# Editing a minibinder against ketohydroxyglutarate aldolase

The target is ketohydroxyglutarate aldolase from Arthrobacter.

Target sequence: MNFTVTVQDSHRSEIQDVAERLRARGLEVDRVLEAVGMITGSAPEDRQAELEAVDGVSSVDGEVRFLLPPPDSDIQ

Starting binder: SEYERLKRFLMRTMQRFFRRIRRLIKEKGLSKEKEEEFEKKMNELEKDAKKVDITEDIFEEFLDELEELEEKLEKIIESQ

Backbone model:
């Protein structure tokens, strides 16, 4: 699942530390946008609540990754 | 559709990114000329994203564009 993490303004200067905390919770970090305080990456869907609980995280937004029509549609 | 879901996600990501860019422009006091330059680019990216089906490859291309825009802003801030 694709995640976009928004970092709290108070933690923007330590965004690399925030990224490491997210990695410890299972986020595969793709991009660290230091100036704007955003981190993109991927993780299993069930990790969203844990990622939101990381110190320095303001919000987490997520979307399923699409390579083919997802098997979680009604056609299973 | 899967393309519509990824497009909505990209649009949400871009809107959050643009909000933070605009805030940073105000905080650092960029000139009106520079502010207009960033607004023009952000509008172009938003229009481009609305016109196409967003595959994973195209999604990554837009993220590259956002990263380049941020890098440009950082360089301008450092030169001021």
């Amino acid at each position: 699942m694709n995640f976009t993490v928004t970092v709290q303004d108070s933690h923007r200067s330590e965004i690399q530390d925030v990224a490491e905390r997210l990695r410890a919770r299972g986020l595969e970090v793709d991009r660290v946008l230091e100036a704007v305080g955003m981190i993109t990456g991927s993780a299993p869907e069930d990790r969203q609540a844990e990622l939101e609980a990381v110190d320095g995280v303001s919000s987490v937004d997520g979307e399923v990754r699409f390579l083919l029509p997802p098997p979680d549609s009604d056609i299973q | 559709s899967e393309y519509e879901r990824l497009k909505r996600f990209l649009m949400r990501t871009m809107q959050r990114f643009f909000r933070r860019i605009r805030r940073l422009i105000k905080e650092k006091g960029l000139s009106k000329e520079k502010e207009e330059e960033f607004e023009k680019k952000m509008n172009e990216l938003e229009k481009d994203a609305k016109k196409v089906d967003i595959t994973e490859d195209i999604f990554e291309e837009f993220l590259d564009e956002l990263e380049e825009l941020e890098e440009k802003l950082e360089k301008i801030i450092e030169s001021q």

All structures and binding effects here are computed rather than measured, and may be mistaken.

## 1. Leu24Val

In the starting design, the first reference, Leu24 of helix 1 rests against target Ala35. The mutant is predicted to bind more tightly and becomes the reference. Val24 only grazes target Arg12 and Ala35, and the contacts do not clearly explain the gain.

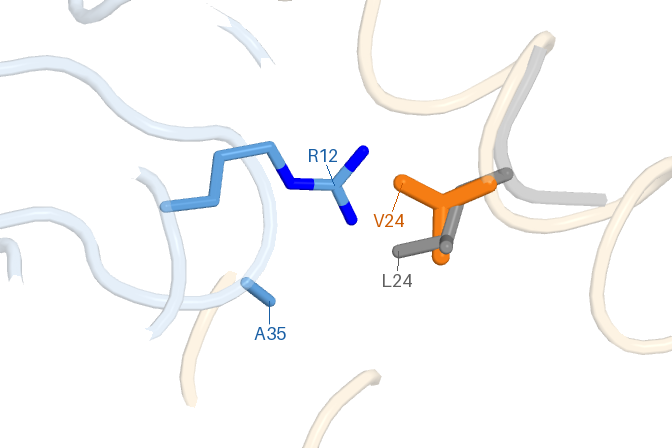
Leu24Val beside target Arg12 and Ala35, with the old side chain gray, the new one orange and target residues blue. Each close-up shows one of several predicted models, with close polar atoms joined by dashes; only those that persist from model to model count as bonds in the text.

## 2. Phe9Leu

Phe9, in helix 1, lies across target Asn2 to Thr4 and Asp61 to Glu63. The edit is computed to be strongly unfavorable and is dropped. No reliable binding pose emerges, perhaps because the smaller leucine cannot hold both target segments in this background.

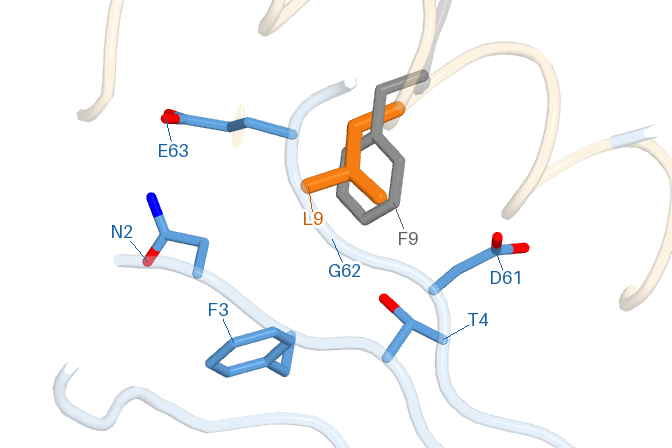
Phe9Leu near target Asn2, Thr4, Asp61 and Glu63.

## 3. Leu63Tyr/Asp64Gln

Both helix 3 residues meet target Arg31, Leu63 through packing and Asp64 through a salt bridge. Predicted binding is far weaker, so the reference stands. The mutant cannot be placed with confidence; added bulk, lost charge or both could be responsible.

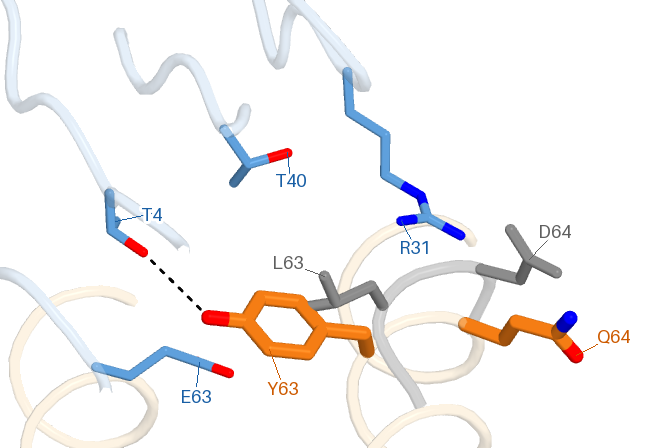
Leu63Tyr/Asp64Gln near target Arg31 and Thr40.

## 4. Arg5His/Thr13Arg

On helix 1, Arg5 touches target Glu63, while Thr13 packs against and hydrogen-bonds to target Thr4. This pair is predicted to bind much more weakly and is discarded. Its pose is uncertain. A long arginine may not fit the threonine's space, though neither edit is isolated.

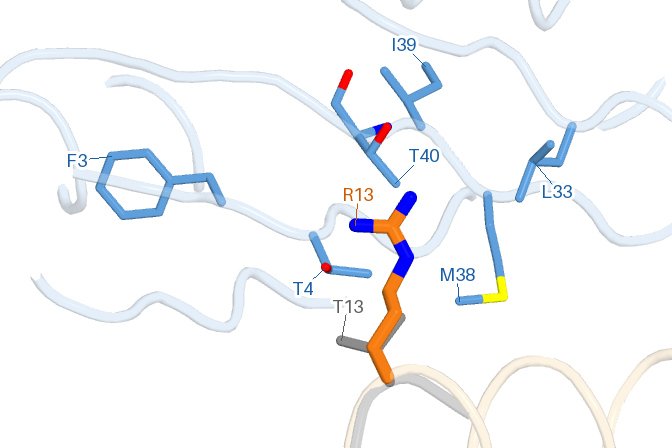
Thr13Arg overlaid on the reference pose, near target Thr4, Met38 and Thr40.

## 5. Arg16Tyr/Glu70Asp

Arg16 of helix 1 forms a salt bridge with target Asp61. Glu70 of helix 3 touches target Leu33 and Ala35 and hydrogen-bonds to the backbone of target Glu34 and Ala35. The combination is computed to be highly unfavorable and is not kept. With no dependable pose, contacts cannot show which edit matters.

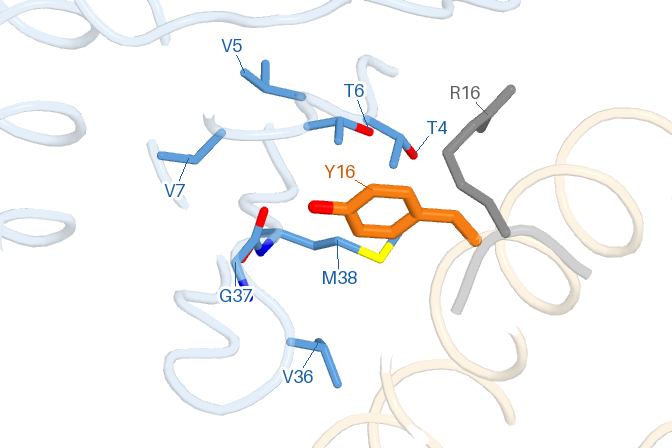
Arg16Tyr from the double mutant, overlaid on the reference pose near target Thr6 and Met38.

## 6. Arg16Tyr

Here only Arg16, the partner of target Asp61, changes. The mutant is predicted to bind far more weakly, leaving the reference in place. Tyrosine alone is enough to unsettle the pose, plausibly because its rigid, uncharged ring suits this site less than a flexible chain.

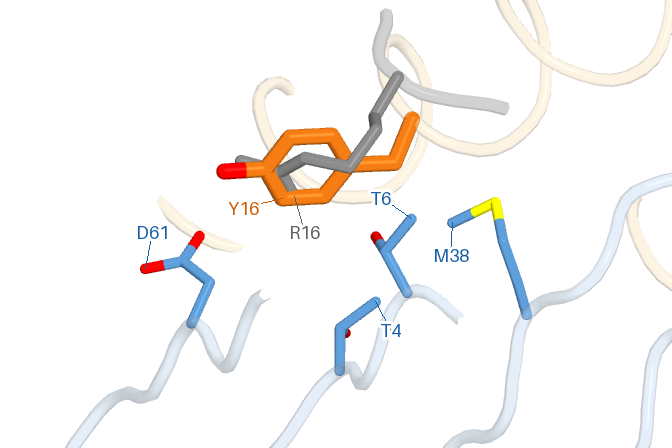
Arg16Tyr overlaid on the reference pose, near target Met38 and Asp61.

## 7. Arg12His

Binder Arg12, on helix 1, also forms a salt bridge with target Asp61. Histidine is computed to be unfavorable and is set aside. It makes no lasting target contact, probably being too short and too seldom charged to pair with the aspartate.

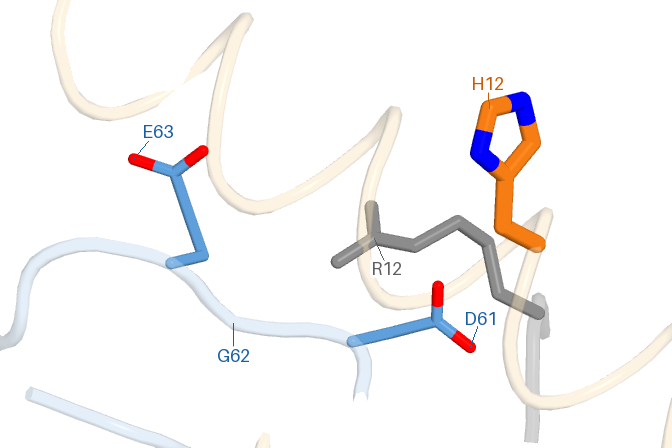
Arg12His near target Asp61, Gly62 and Glu63.

## 8. Glu70Asp

Glu70 hydrogen-bonds to the target loop backbone at Glu34 and Ala35. Shortening it is computed to be favorable, and the reference now carries Leu24Val/Glu70Asp. Asp70 keeps those bonds and adds one to the backbone of target Val36, while binder Leu73 meets target Ala35. The shorter acid may let helix 3 sit closer to the loop.

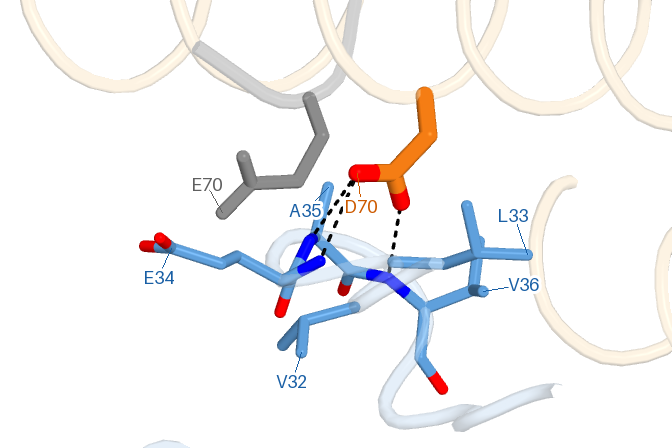
Glu70Asp beside target Val32 through Val36.

## 9. Asp53Glu

Asp53 lies in a binder loop without persistent target contact. Predicted binding is essentially unchanged, and the edit is not retained. Glu53 finds no steady partner either, which likely makes its extra length irrelevant.

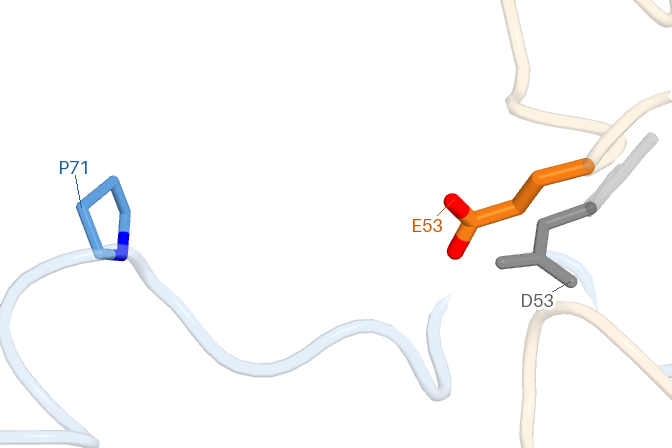
Asp53Glu with target Pro71.

## 10. Glu67Phe

Glu67, on helix 3, lies against target Arg31 and Leu33 and pairs with the arginine's charge. The edit is computed to be about neutral, so Glu67 stays. Phenylalanine touches both residues without the salt bridge; its larger nonpolar surface may offset that loss.

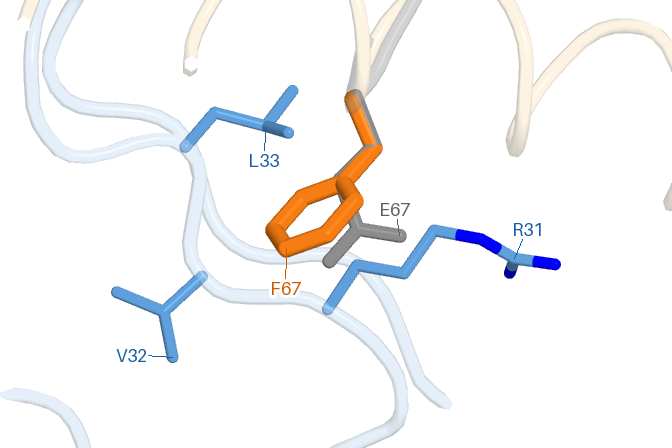
Glu67Phe beside target Arg31, Val32 and Leu33.

## 11. Phe9Leu/Leu63Phe

Phe9 spans the target segments around Asn2 and Asp61, and Leu63 leans on target Arg31. The mutant is predicted to bind much more weakly and is dropped. Leu9 retains only target Glu63, Phe63 merely brushes the target, and binder Thr13 and Ile21 lose target Thr4 and Val36, respectively. Together the edits appear to unseat helix 1.

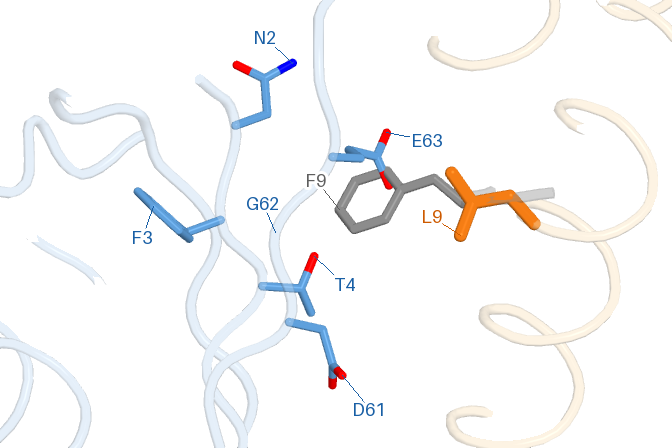
Phe9Leu from the double mutant, near target Asn2, Thr4, Asp61 and Glu63.

## 12. Arg5Gln

In this reference, Arg5 only skims target Glu63. Glutamine makes little difference to predicted binding and is not adopted. It lightly touches target Val64 instead, suggesting one marginal contact replaces another.

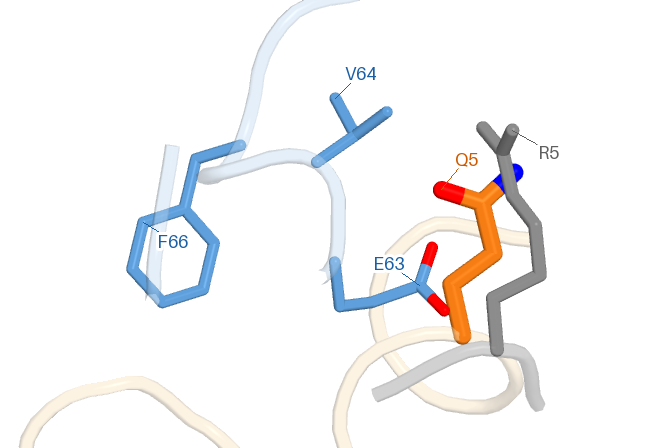
Arg5Gln near target Glu63, Val64 and Phe66.

## 13. Glu2Leu/Arg16Leu

Glu2, at the start of helix 1, contacts target Phe66, while Arg16 now just grazes target Thr6 and Met38. The pair is computed to be roughly neutral, and the reference holds. Leu2 has no steady partner, Leu16 settles against target Thr6 and Met38, and binder Arg20 loses its salt bridge to target Asp9 but gains a backbone hydrogen bond. Gains and losses may cancel.

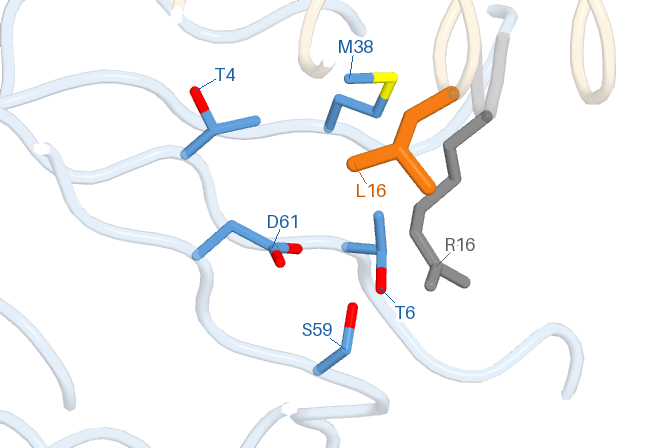
Arg16Leu near target Thr6, Met38 and Asp61.

## 14. Phe17Leu/Glu56Tyr

Phe17 of helix 1 covers target Leu33, Val36 and Met38; Glu56 of helix 3 lightly touches target Asn2, Arg65 and Phe66. Predicted to bind more weakly, the mutant is discarded. Tyr56 packs against target Arg65, but Leu17 misses target Leu33 and binder Ile21 loses target Val36. Poorer coverage of this hydrophobic patch is a possible cause, though the edits are not separated.

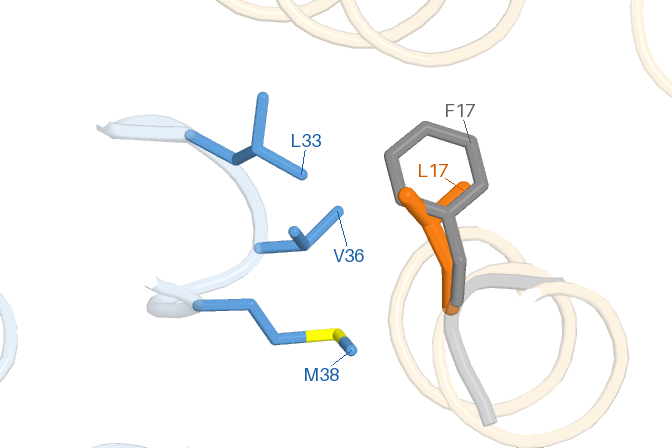
Phe17Leu beside target Leu33, Val36 and Met38.

## 15. Phe17Tyr

This edit adds a hydroxyl to the ring covering target Leu33, Val36 and Met38. It is computed to be unfavorable, so phenylalanine remains. Tyr17 keeps the same partners, while binder Thr13 loses packing with target Thr4. The polar group may be poorly accommodated among nonpolar side chains.

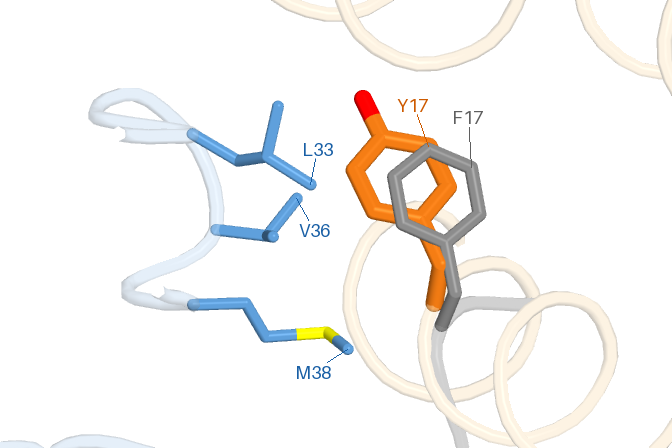
Phe17Tyr beside target Leu33, Val36 and Met38.

## 16. Leu63Tyr

Leu63, which rests on target Arg31, now changes alone. The mutant is predicted to bind more weakly and is not kept. Tyr63 contacts target Arg31 and Thr40, but binder Glu60 loses its backbone hydrogen bond to that arginine and binder Thr13 loses packing with target Thr4. The ring may wedge the surfaces apart, consistent with both earlier mutants carrying an aromatic here.

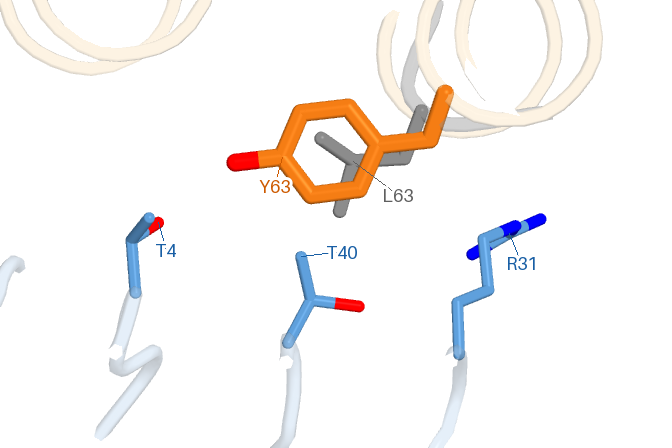
Leu63Tyr near target Thr4, Arg31 and Thr40.

## 17. Phe9Leu/Arg16Lys

Phe9 bridges the target segments around Asn2 and Asp61, while Arg16 only skims target Thr6 and Met38. The pair is predicted to bind more tightly, and both edits join the reference. Leu9 contacts target Asn2, Asp61 and Gly62. Lys16 lies against target Met38, hydrogen-bonds to target Ser59 and forms a salt bridge with target Asp61. These contacts may compensate for the smaller leucine, which appears earlier only in unfavorable mutants, but lysine is not tested alone.

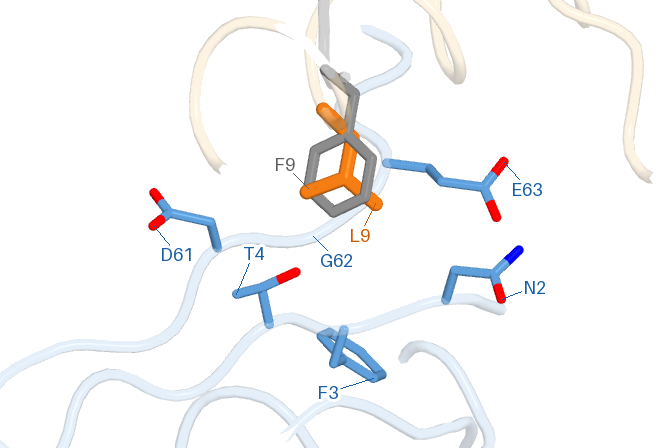
Phe9Leu from this pair, near target Asn2, Asp61 and Gly62.

## 18. Arg8Pro

Arg8, in helix 1, hydrogen-bonds to the backbone of target Val64. Computed binding stays about level, and the edit is not carried forward. Pro8 packs against that valine, and binder Leu9 gains target Glu63. This may balance the lost bond and the strain proline usually brings to a helix.

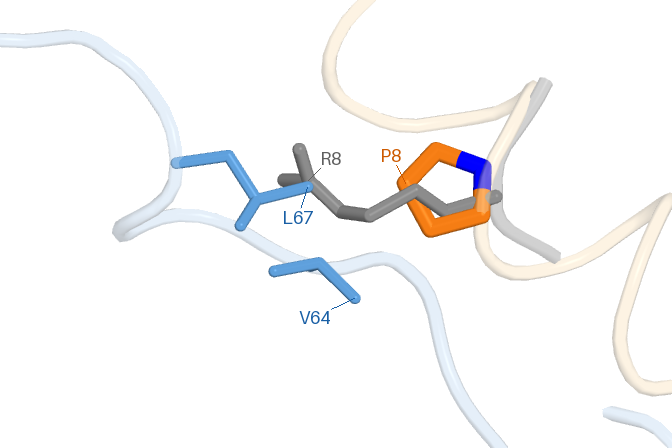
Arg8Pro near target Val64 and Leu67.

## What this target wants

The best design is mutant 17, carrying Phe9Leu/Arg16Lys/Leu24Val/Glu70Asp. It is predicted to bind far more tightly than the start, with a confidently modelled interface.

Final binder: SEYERLKRLLMRTMQKFFRRIRRVIKEKGLSKEKEEEFEKKMNELEKDAKKVDITEDIFEEFLDELEELDEKLEKIIESQ

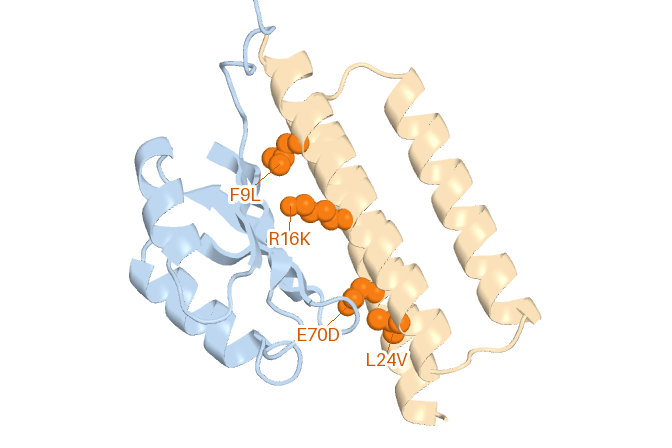
The final complex, with the target pale blue, the binder pale orange and side chains that differ from the start as orange spheres.

On binder helix 1, the predictions favor phenylalanine at 17 over target Leu33, Val36 and Met38, and positive side chains, Arg12 and Lys16, around target Asp61. Position 9 suits a hydrophobic residue, with leucine favored only alongside Lys16. Binder Thr13 hydrogen-bonds to target Thr4, and the unedited Arg20 and Arg23 pair with target Asp9.

On helix 3, they favor a short acid at 70 against the backbone of target Glu34 to Val36, and leucine at 63 beside target Arg31. Binder acids at 60, 64 and 67 surround that arginine, although the charge at 67 appears replaceable.

The predictions discourage tyrosine at binder positions 16 and 17, histidine at 12 and aromatic rings at 63. Arginine at 13 is also suspect, though it is seen only in a pair.